Side-chain swaps in a minibinder against an Aeropyrum Trm112 family protein

The target is a Trm112 family protein from Aeropyrum.

Target sequence: MVRYYHIEMLACPECRNPRLILYVVREKRGAMPPQPERLKCRRWCYLFDRPASTVPLSTCVSSCVERDIEEGVLVCPACGRWYPIVEGIPVMMDDKYRDPERDREIASRLAGHVPEWVKLRAVAPVPLEPREAGEG

Starting binder: NKKFIENSKKLEKIADSFIKKGKLTESDKKQLKELAKEAIKDPLFWLILMSVILGLRRMKKIKKSEEDKKFFEELLEDLKKNEPIQ

Backbone model:
Amino acid sequence: MVRYYHIEMLACPECRNPRLILYVVREKRGAMPPQPERLKCRRWCYLFDRPASTVPLSTCVSSCVERDIEEGVLVCPACGRWYPIVEGIPVMMDDKYRDPERDREIASRLAGHVPEWVKLRAVAPVPLEPREAGEG
Amino acid sequence: NKKFIENSKKLEKIADSFIKKGKLTESDKKQLKELAKEAIKDPLFWLILMSVILGLRRMKKIKKSEEDKKFFEELLEDLKKNEPIQ
Repeated sequence: MVRYYHIEMLACPECRNPRLILYVVREKRGAMPPQPERLKCRRWCYLFDRPASTVPLSTCVSSCVERDIEEGVLVCPACGRWYPIVEGIPVMMDDKYRDPERDREIASRLAGHVPEWVKLRAVAPVPLEPREAGEG
Repeated sequence: NKKFIENSKKLEKIADSFIKKGKLTESDKKQLKELAKEAIKDPLFWLILMSVILGLRRMKKIKKSEEDKKFFEELLEDLKKNEPIQ
């Protein structure tokens, strides 16, 4: 049950790039968190994809803080690594802990649900756009 | 952020041991429950803990006992219920 304001805290586990690309495949409405006025993002608003300073707190409370991200993908634009959001959890694991067979399975399920511009950037450790099955 | 680094190192040791041995010891399970309590106060550690637990649960290269699968699922459910306030 990760939310948009949690994403700001994340960085690429491989290259430590603090600005990720977020694409949300599916979300649902969750409970209003306690003290939503404390949840103003500091740097980047991932809901509106713009600097956090350009988004008033009242907009965060009315439009953002109740959104649970169920499924999606995070992509590091610096190194091209992607990290799925599965069952509401961003799986932010470096290559040491990646499982290529699991990654290919996730990629095959996600590829039809994300736009081409995401897939072009999401290339490591295995491409999010799977290669044609008969070629490998 | 000395506590974050300490907890992250403990988590890393458990994950490395699980990947090598394919099972959670009773000590590992106890430590993971203590780390879940620490996560209540630290939103970044909370995300990292959930990420690691789900990642380990989903690894295909490690065949997991049904007991360990159930432990991972219960721990994730507990973590989801206890989103940090800060």

All structures and binding changes here are computational predictions, unconfirmed by measurement.

1. Upon swapping binder Pro43 to Met and Leu54 to Lys, the complex is predicted to form more readily. Both sit in helix 3. Pro43 lay against the target's Met9, whereas the methionine reaches its His6. Lys54 keeps leucine's contacts with target Ile89 and Val91, adds Val86, and takes over a salt bridge to Glu87 from binder Arg58. A long aliphatic stem with a polar tip seems to suit this spot, though either swap could explain the gain. This variant becomes the template.

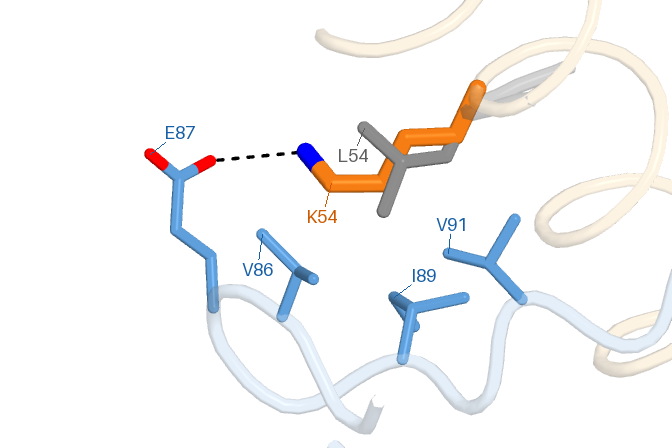
Leu54 to Lys beside Val86, Glu87, Ile89 and Val91, with the old side chain gray, the new one orange and target residues blue. Only one of the repeated predictions is pictured each time, with dashes for its possible hydrogen bonds; the text follows the consensus of the predictions, so the two can differ.

2. The predicted verdict on Asp16 to Glu with Lys61 to Arg is reduced binding. In helix 1, Glu16 keeps the salt bridge to target Lys96 but trades the hydrogen bond to Tyr97 for simple packing. Loop residue Arg61 preserves lysine's hydrogen bonds but no longer rests against target Asp99. Either small loss might matter, and the template stays.

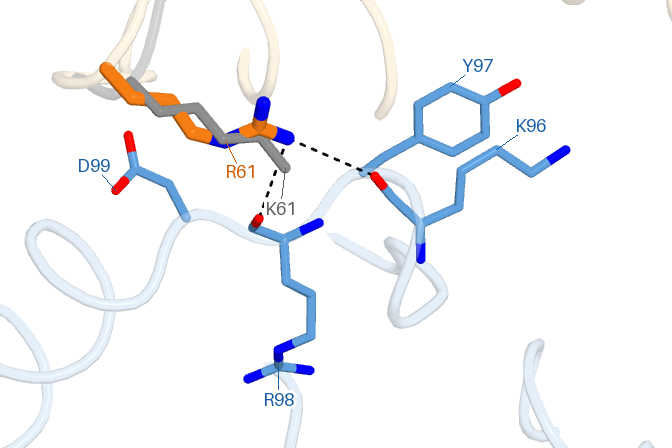
Lys61 to Arg near target Lys96, Tyr97, Arg98 and Asp99.

3. Model output for Leu47 to Gly with Ile85 to Val: severely impaired binding. No reliable pose emerges. In the template, Leu47 sits against target Val2, His6 and Pro90, and Ile85, in the binder's tail, touches target Pro34. Glycine removes a hydrophobic side chain and may loosen helix 3, which makes it the likelier culprit. Neither swap is kept.

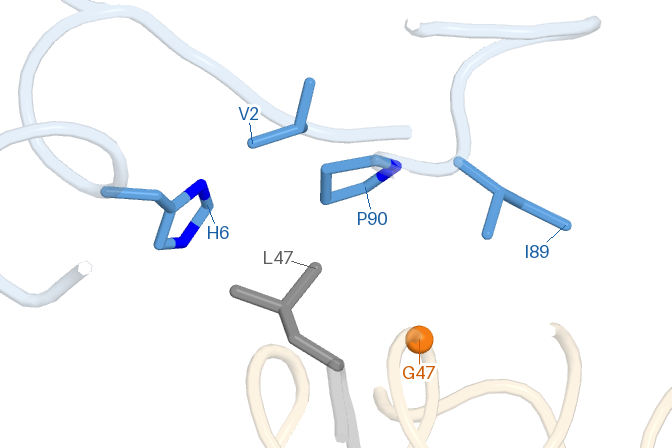
Leu47 to Gly near target Val2, His6, Ile89 and Pro90.

4. Introduced into the template, Asp16 to Lys, Leu44 to Tyr and Glu83 to Ser sharply impair predicted binding. Again the binder cannot be placed with confidence. Asp16 paired with target Lys96, Leu44 covered target Met9, and Glu83 hydrogen-bonded to the target's Met1 backbone. Setting one lysine opposite another is plausibly repulsive, but the effects cannot be separated, and all are dropped.

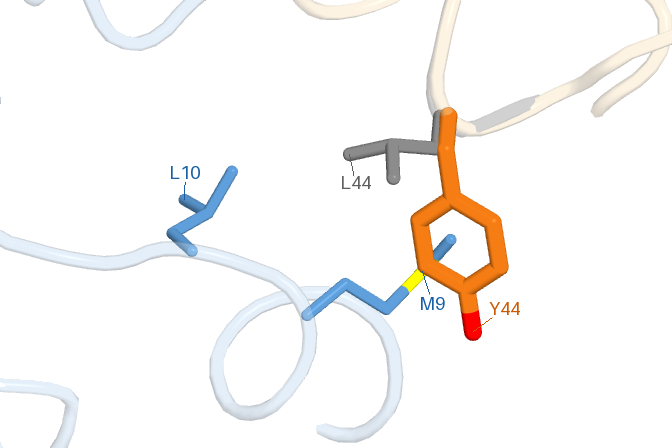
Leu44 to Tyr near target Met9 and Leu10, with the variant laid onto the template's pose.

5. If the binder undergoes Leu44 to Met and Lys54 to Gln, its complex is expected to form more readily. Met44 still covers target Met9. Gln54 gives up the salt bridge to target Glu87 but hydrogen-bonds to the Val86 backbone while staying against Ile89 and Val91. Binder Arg57 now pairs with Glu87, and binder Trp46 and Leu47 regain target His6 and Met9, respectively. Position 54 apparently needs no charge, perhaps because its neighbour can supply one. This is the new template.

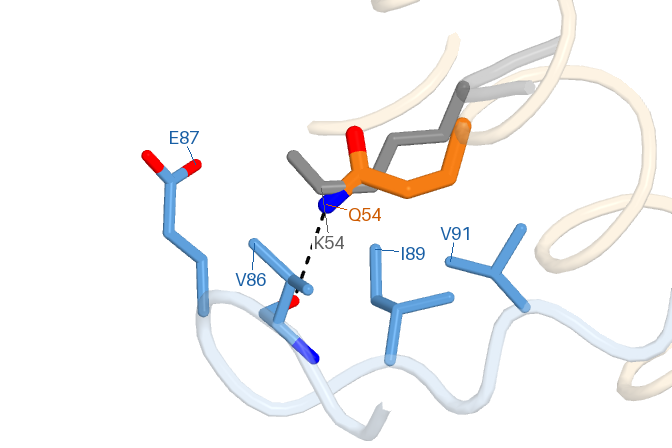
Lys54 to Gln beside target Val86, Glu87, Ile89 and Val91.

6. With Met50 to Ile and Lys61 to Arg, the modelled complex forms less readily. Ile50 leans on target Ile89, which methionine only grazed, and Arg61 adds a hydrogen bond to the target's Arg98 backbone. These contacts do not explain the loss, though a β-branched residue may sit less comfortably in helix 3. The template is unchanged.

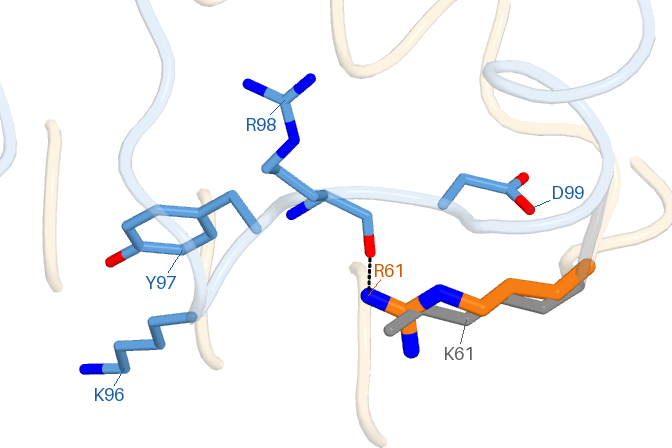
Lys61 to Arg alongside the target stretch Lys96, Tyr97, Arg98 and Asp99.

7. For Glu12 to Trp, Gln54 to Asn and Arg57 to His, the computed verdict is greatly reduced binding. Trp12 touches target Tyr97 but forfeits the salt bridge to Lys96. Asn54 and His57, both shorter than their predecessors, make no lasting contact, giving up the hold on target Val86, Glu87, Ile89 and Val91. The pose shifts, and binder Met43 and Leu47 leave target Met9. Reach probably matters at 54 and 57. The variant is discarded.

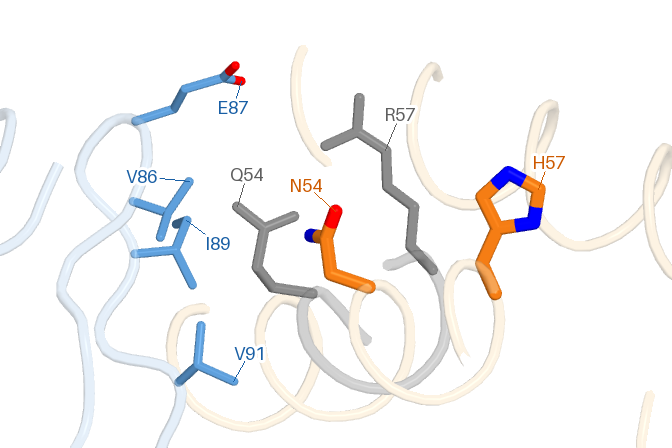
Gln54 to Asn and Arg57 to His facing target Val86, Glu87, Ile89 and Val91.

8. For Lys80 to Phe, Glu83 to Leu and Gln86 to Asp, the model returns much weaker binding. In helix 4, Phe80 keeps target Ile89 and adds Met1. In the tail, however, Leu83 cannot reproduce glutamate's hydrogen bond to target His6, and Asp86 nearly loses touch with target Arg38. Binder Trp46 also leaves His6. Extra hydrophobic surface seems a poor exchange for these contacts, and the template stands.

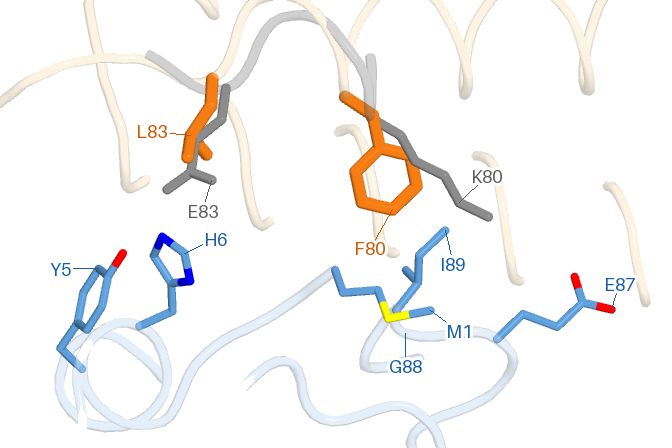
Lys80 to Phe and Glu83 to Leu among target Met1, Tyr5, His6, Glu87, Gly88 and Ile89.

9. Placed in the template, Glu12 to Asp and Leu79 to Gln weaken predicted binding. The shorter Asp12 loses the salt bridge to target Lys96, although its backbone hydrogen-bonds to Tyr97. Position 79 has no persistent target contact either way, so any effect there probably acts through the binder's fold. Both swaps are left behind.

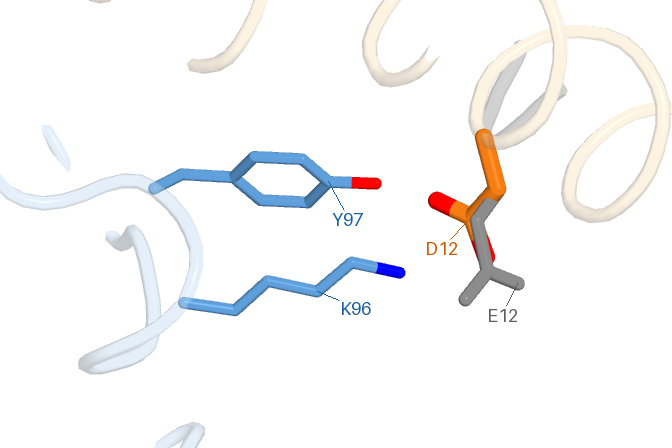
Glu12 to Asp near target Lys96 and Tyr97.

10. If Leu47 goes to Ser and Leu56 to Met, the complex is expected to form far less readily. No dependable pose is found. Leu47 nestled against target His6, Met9 and Leu10, while Leu56 merely brushed target Met93. As in variant 3, a small residue at 47 probably leaves a largely hydrophobic patch uncovered. The template is retained.

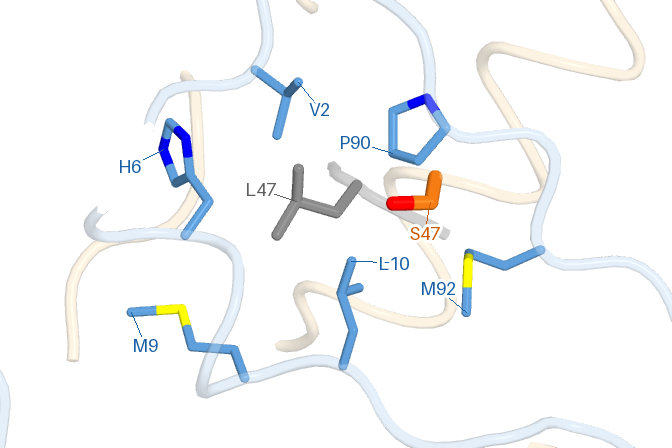
Leu47 to Ser near target Val2, His6, Met9, Leu10, Pro90 and Met92.

11. Upon swapping Leu47 to Pro and Gln86 to Arg, the predicted complex forms much less readily. Pro47 retains only target Leu10 and may distort helix 3. Arg86 gains a salt bridge to target Glu8 and a hydrogen bond to the Tyr5 backbone, and its own backbone bonds to Arg38. These additions in the tail apparently cannot make up for the leucine, so neither swap is adopted.

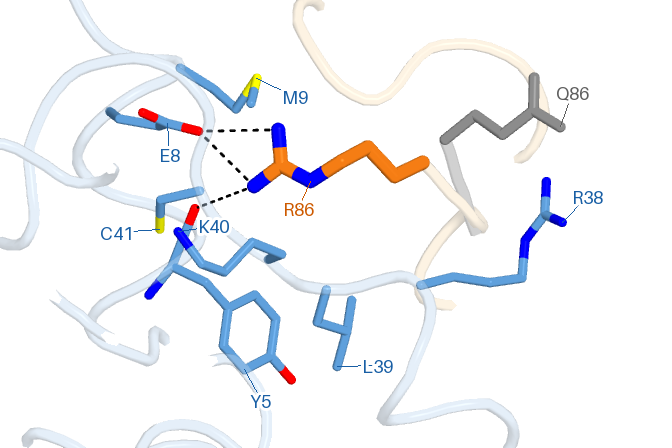
Gln86 to Arg near target Tyr5, Glu8, Met9 and Arg38, with the old binder laid onto the new pose.

12. The predicted verdict on Ile14 to Val, Arg58 to Leu and Lys61 to Arg is improved binding. Position 14 stays off the interface. Arg58 paired with target Glu87 but also sat near the like-charged Arg102; leucine sheds both interactions and still packs against Val86 and Arg102. Arg61 adds a hydrogen bond to the target's Arg98 backbone. Since Arg61 also appeared in variants 2 and 6, relief of repulsion at 58 is the more attractive explanation, though it is not isolated. All three swaps enter the template.

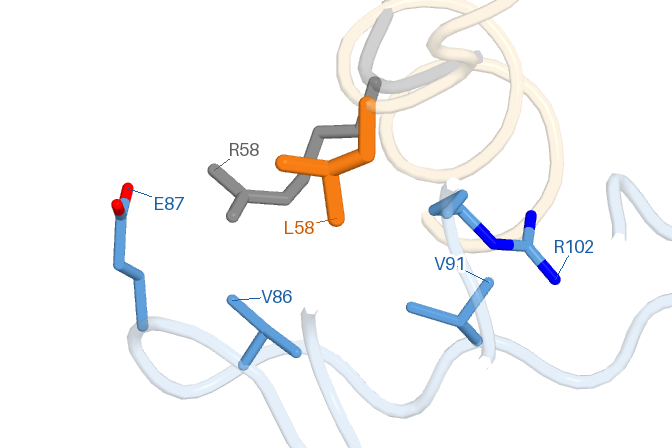
Arg58 to Leu beside target Val86, Glu87, Val91 and Arg102.

13. Model output for Met44 to Tyr, Gln54 to Glu and Leu58 to Ala: impaired binding. Tyr44 still covers target Met9. Glu54 loses the hydrogen bond to the target's Val86 backbone, as expected without an amide donor, and brings negative charge near Glu87. Ala58 no longer reaches Val86, and binder Arg57 loses its salt bridge. The looser grip on this target loop probably accounts for the decline, and the template stays.

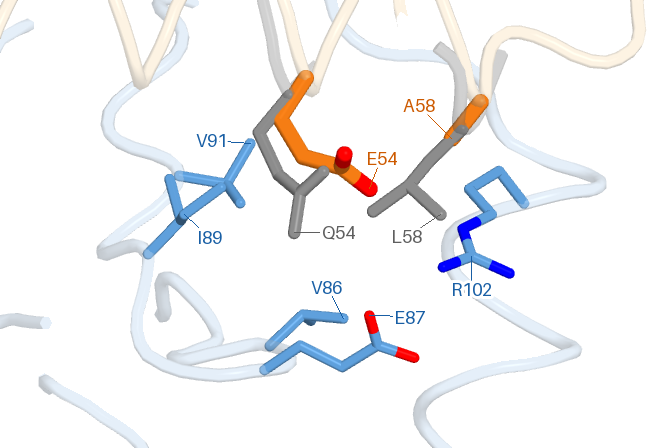
Gln54 to Glu and Leu58 to Ala near target Val86, Glu87, Ile89, Val91 and Arg102.

14. Swapped into the template, Arg57 to His and Lys60 to Gln lower predicted binding. Both new residues disengage, removing salt bridges to target Glu87 and Glu105, respectively. Binder Met59 and Arg61 also let go of target Asp99, suggesting that Lys60 helps hold its loop against this acidic surface. The variant is set aside.

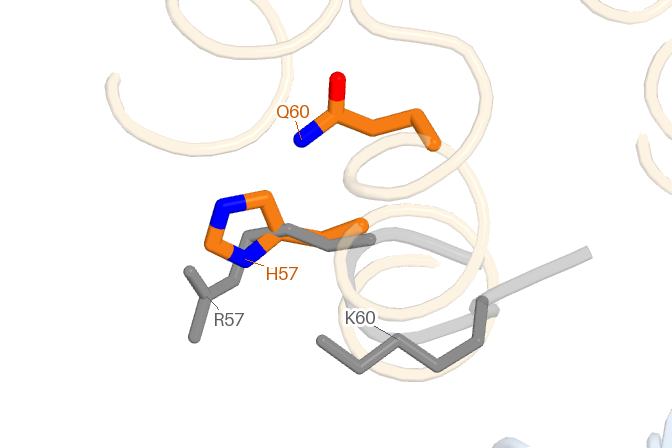
Lys60 to Gln and Arg57 to His, with the old binder laid onto the new pose and no target residue close enough to draw.

15. If the binder takes Trp46 to His and Gln54 to Tyr, the complex is predicted to form far less readily. His46 abandons the indole's contacts with target Met1 and His6. Tyr54 packs broadly and hydrogen-bonds to target Glu87, but the bond to the Val86 backbone disappears, as do binder Arg57's salt bridge and Leu58's contact with Val86. The ring may crowd its neighbours, though losing tryptophan could matter as much. Neither swap is carried forward.

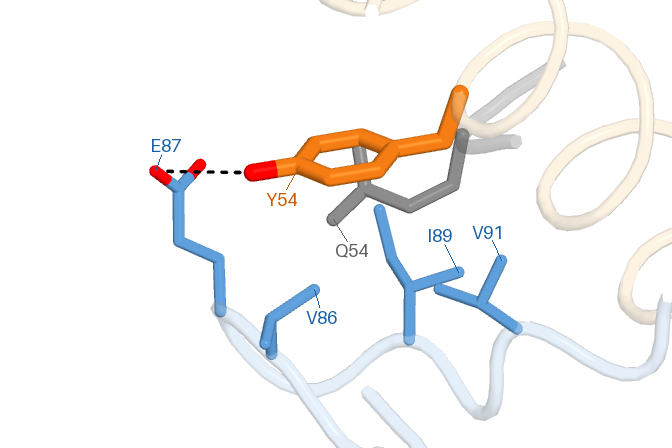
Gln54 to Tyr beside target Val86, Glu87, Ile89 and Val91.

16. With Asp16 to Glu and Lys80 to Arg, the modelled complex forms about as readily. Glu16 keeps the salt bridge to target Lys96 and, unlike in variant 2, the hydrogen bond to Tyr97. Arg80 leaves target Ile89 but holds Met1 and the Glu87 backbone, while binder Met50 picks up Ile89. These conservative swaps seem tolerated, and the template remains.

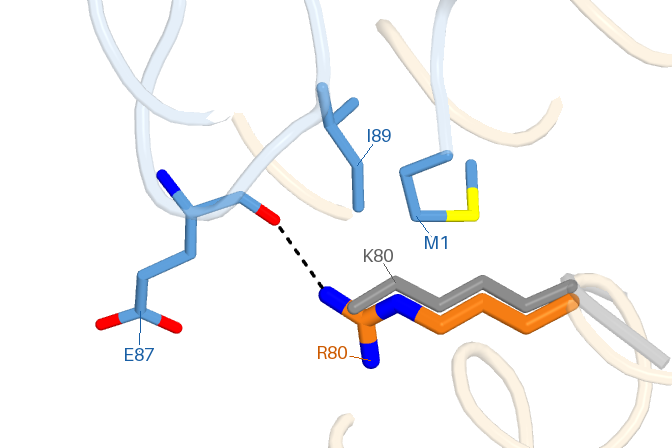
Lys80 to Arg near target Met1, Glu87 and Ile89.

The best design is variant 12, predicted to bind far better than the start, with a confidently modelled interface. It carries Val14, Met43, Met44, Gln54, Leu58 and Arg61.

Final binder: NKKFIENSKKLEKVADSFIKKGKLTESDKKQLKELAKEAIKDMMFWLILMSVIQGLRLMKRIKKSEEDKKFFEELLEDLKKNEPIQ

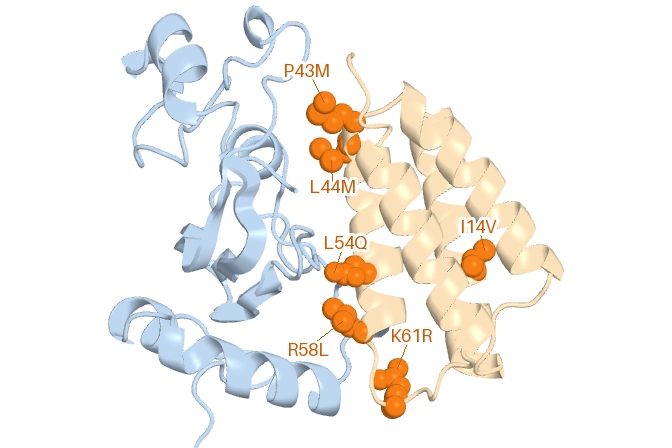
The final complex, with the target pale blue, the binder pale orange and side chains that differ from the start as orange spheres.

The predictions favor a binder whose helix 3 carries the interface, although every swap was judged in company with others. Met43, Met44, Trp46 and Leu47 provide hydrophobic cover around target His6 and Met9; every variant replacing Leu47 with a small residue or proline fared far worse. Ser51 hydrogen-bonds to the target's Pro90 and Met92 backbone but was never varied. Position 54 does best with glutamine, long enough to lie on target Ile89 and Val91 and bond to the Val86 backbone, whereas variants with Asn, Glu or Tyr fell back. Position 58 seems to prefer an uncharged, leucine-sized side chain beside target Arg102.

Around that core, the predictions favor complementary charges with enough reach: binder Glu12 and an acid at 16 for target Lys96, Arg57 for target Glu87, and Lys60 for target Glu105. Binder Lys80 or Arg80 and Glu83 supply polar contacts at the edge. The changes to avoid are shortening or neutralizing these side chains, placing like charges together, and giving up helix 3 packing for extra contacts in the tail.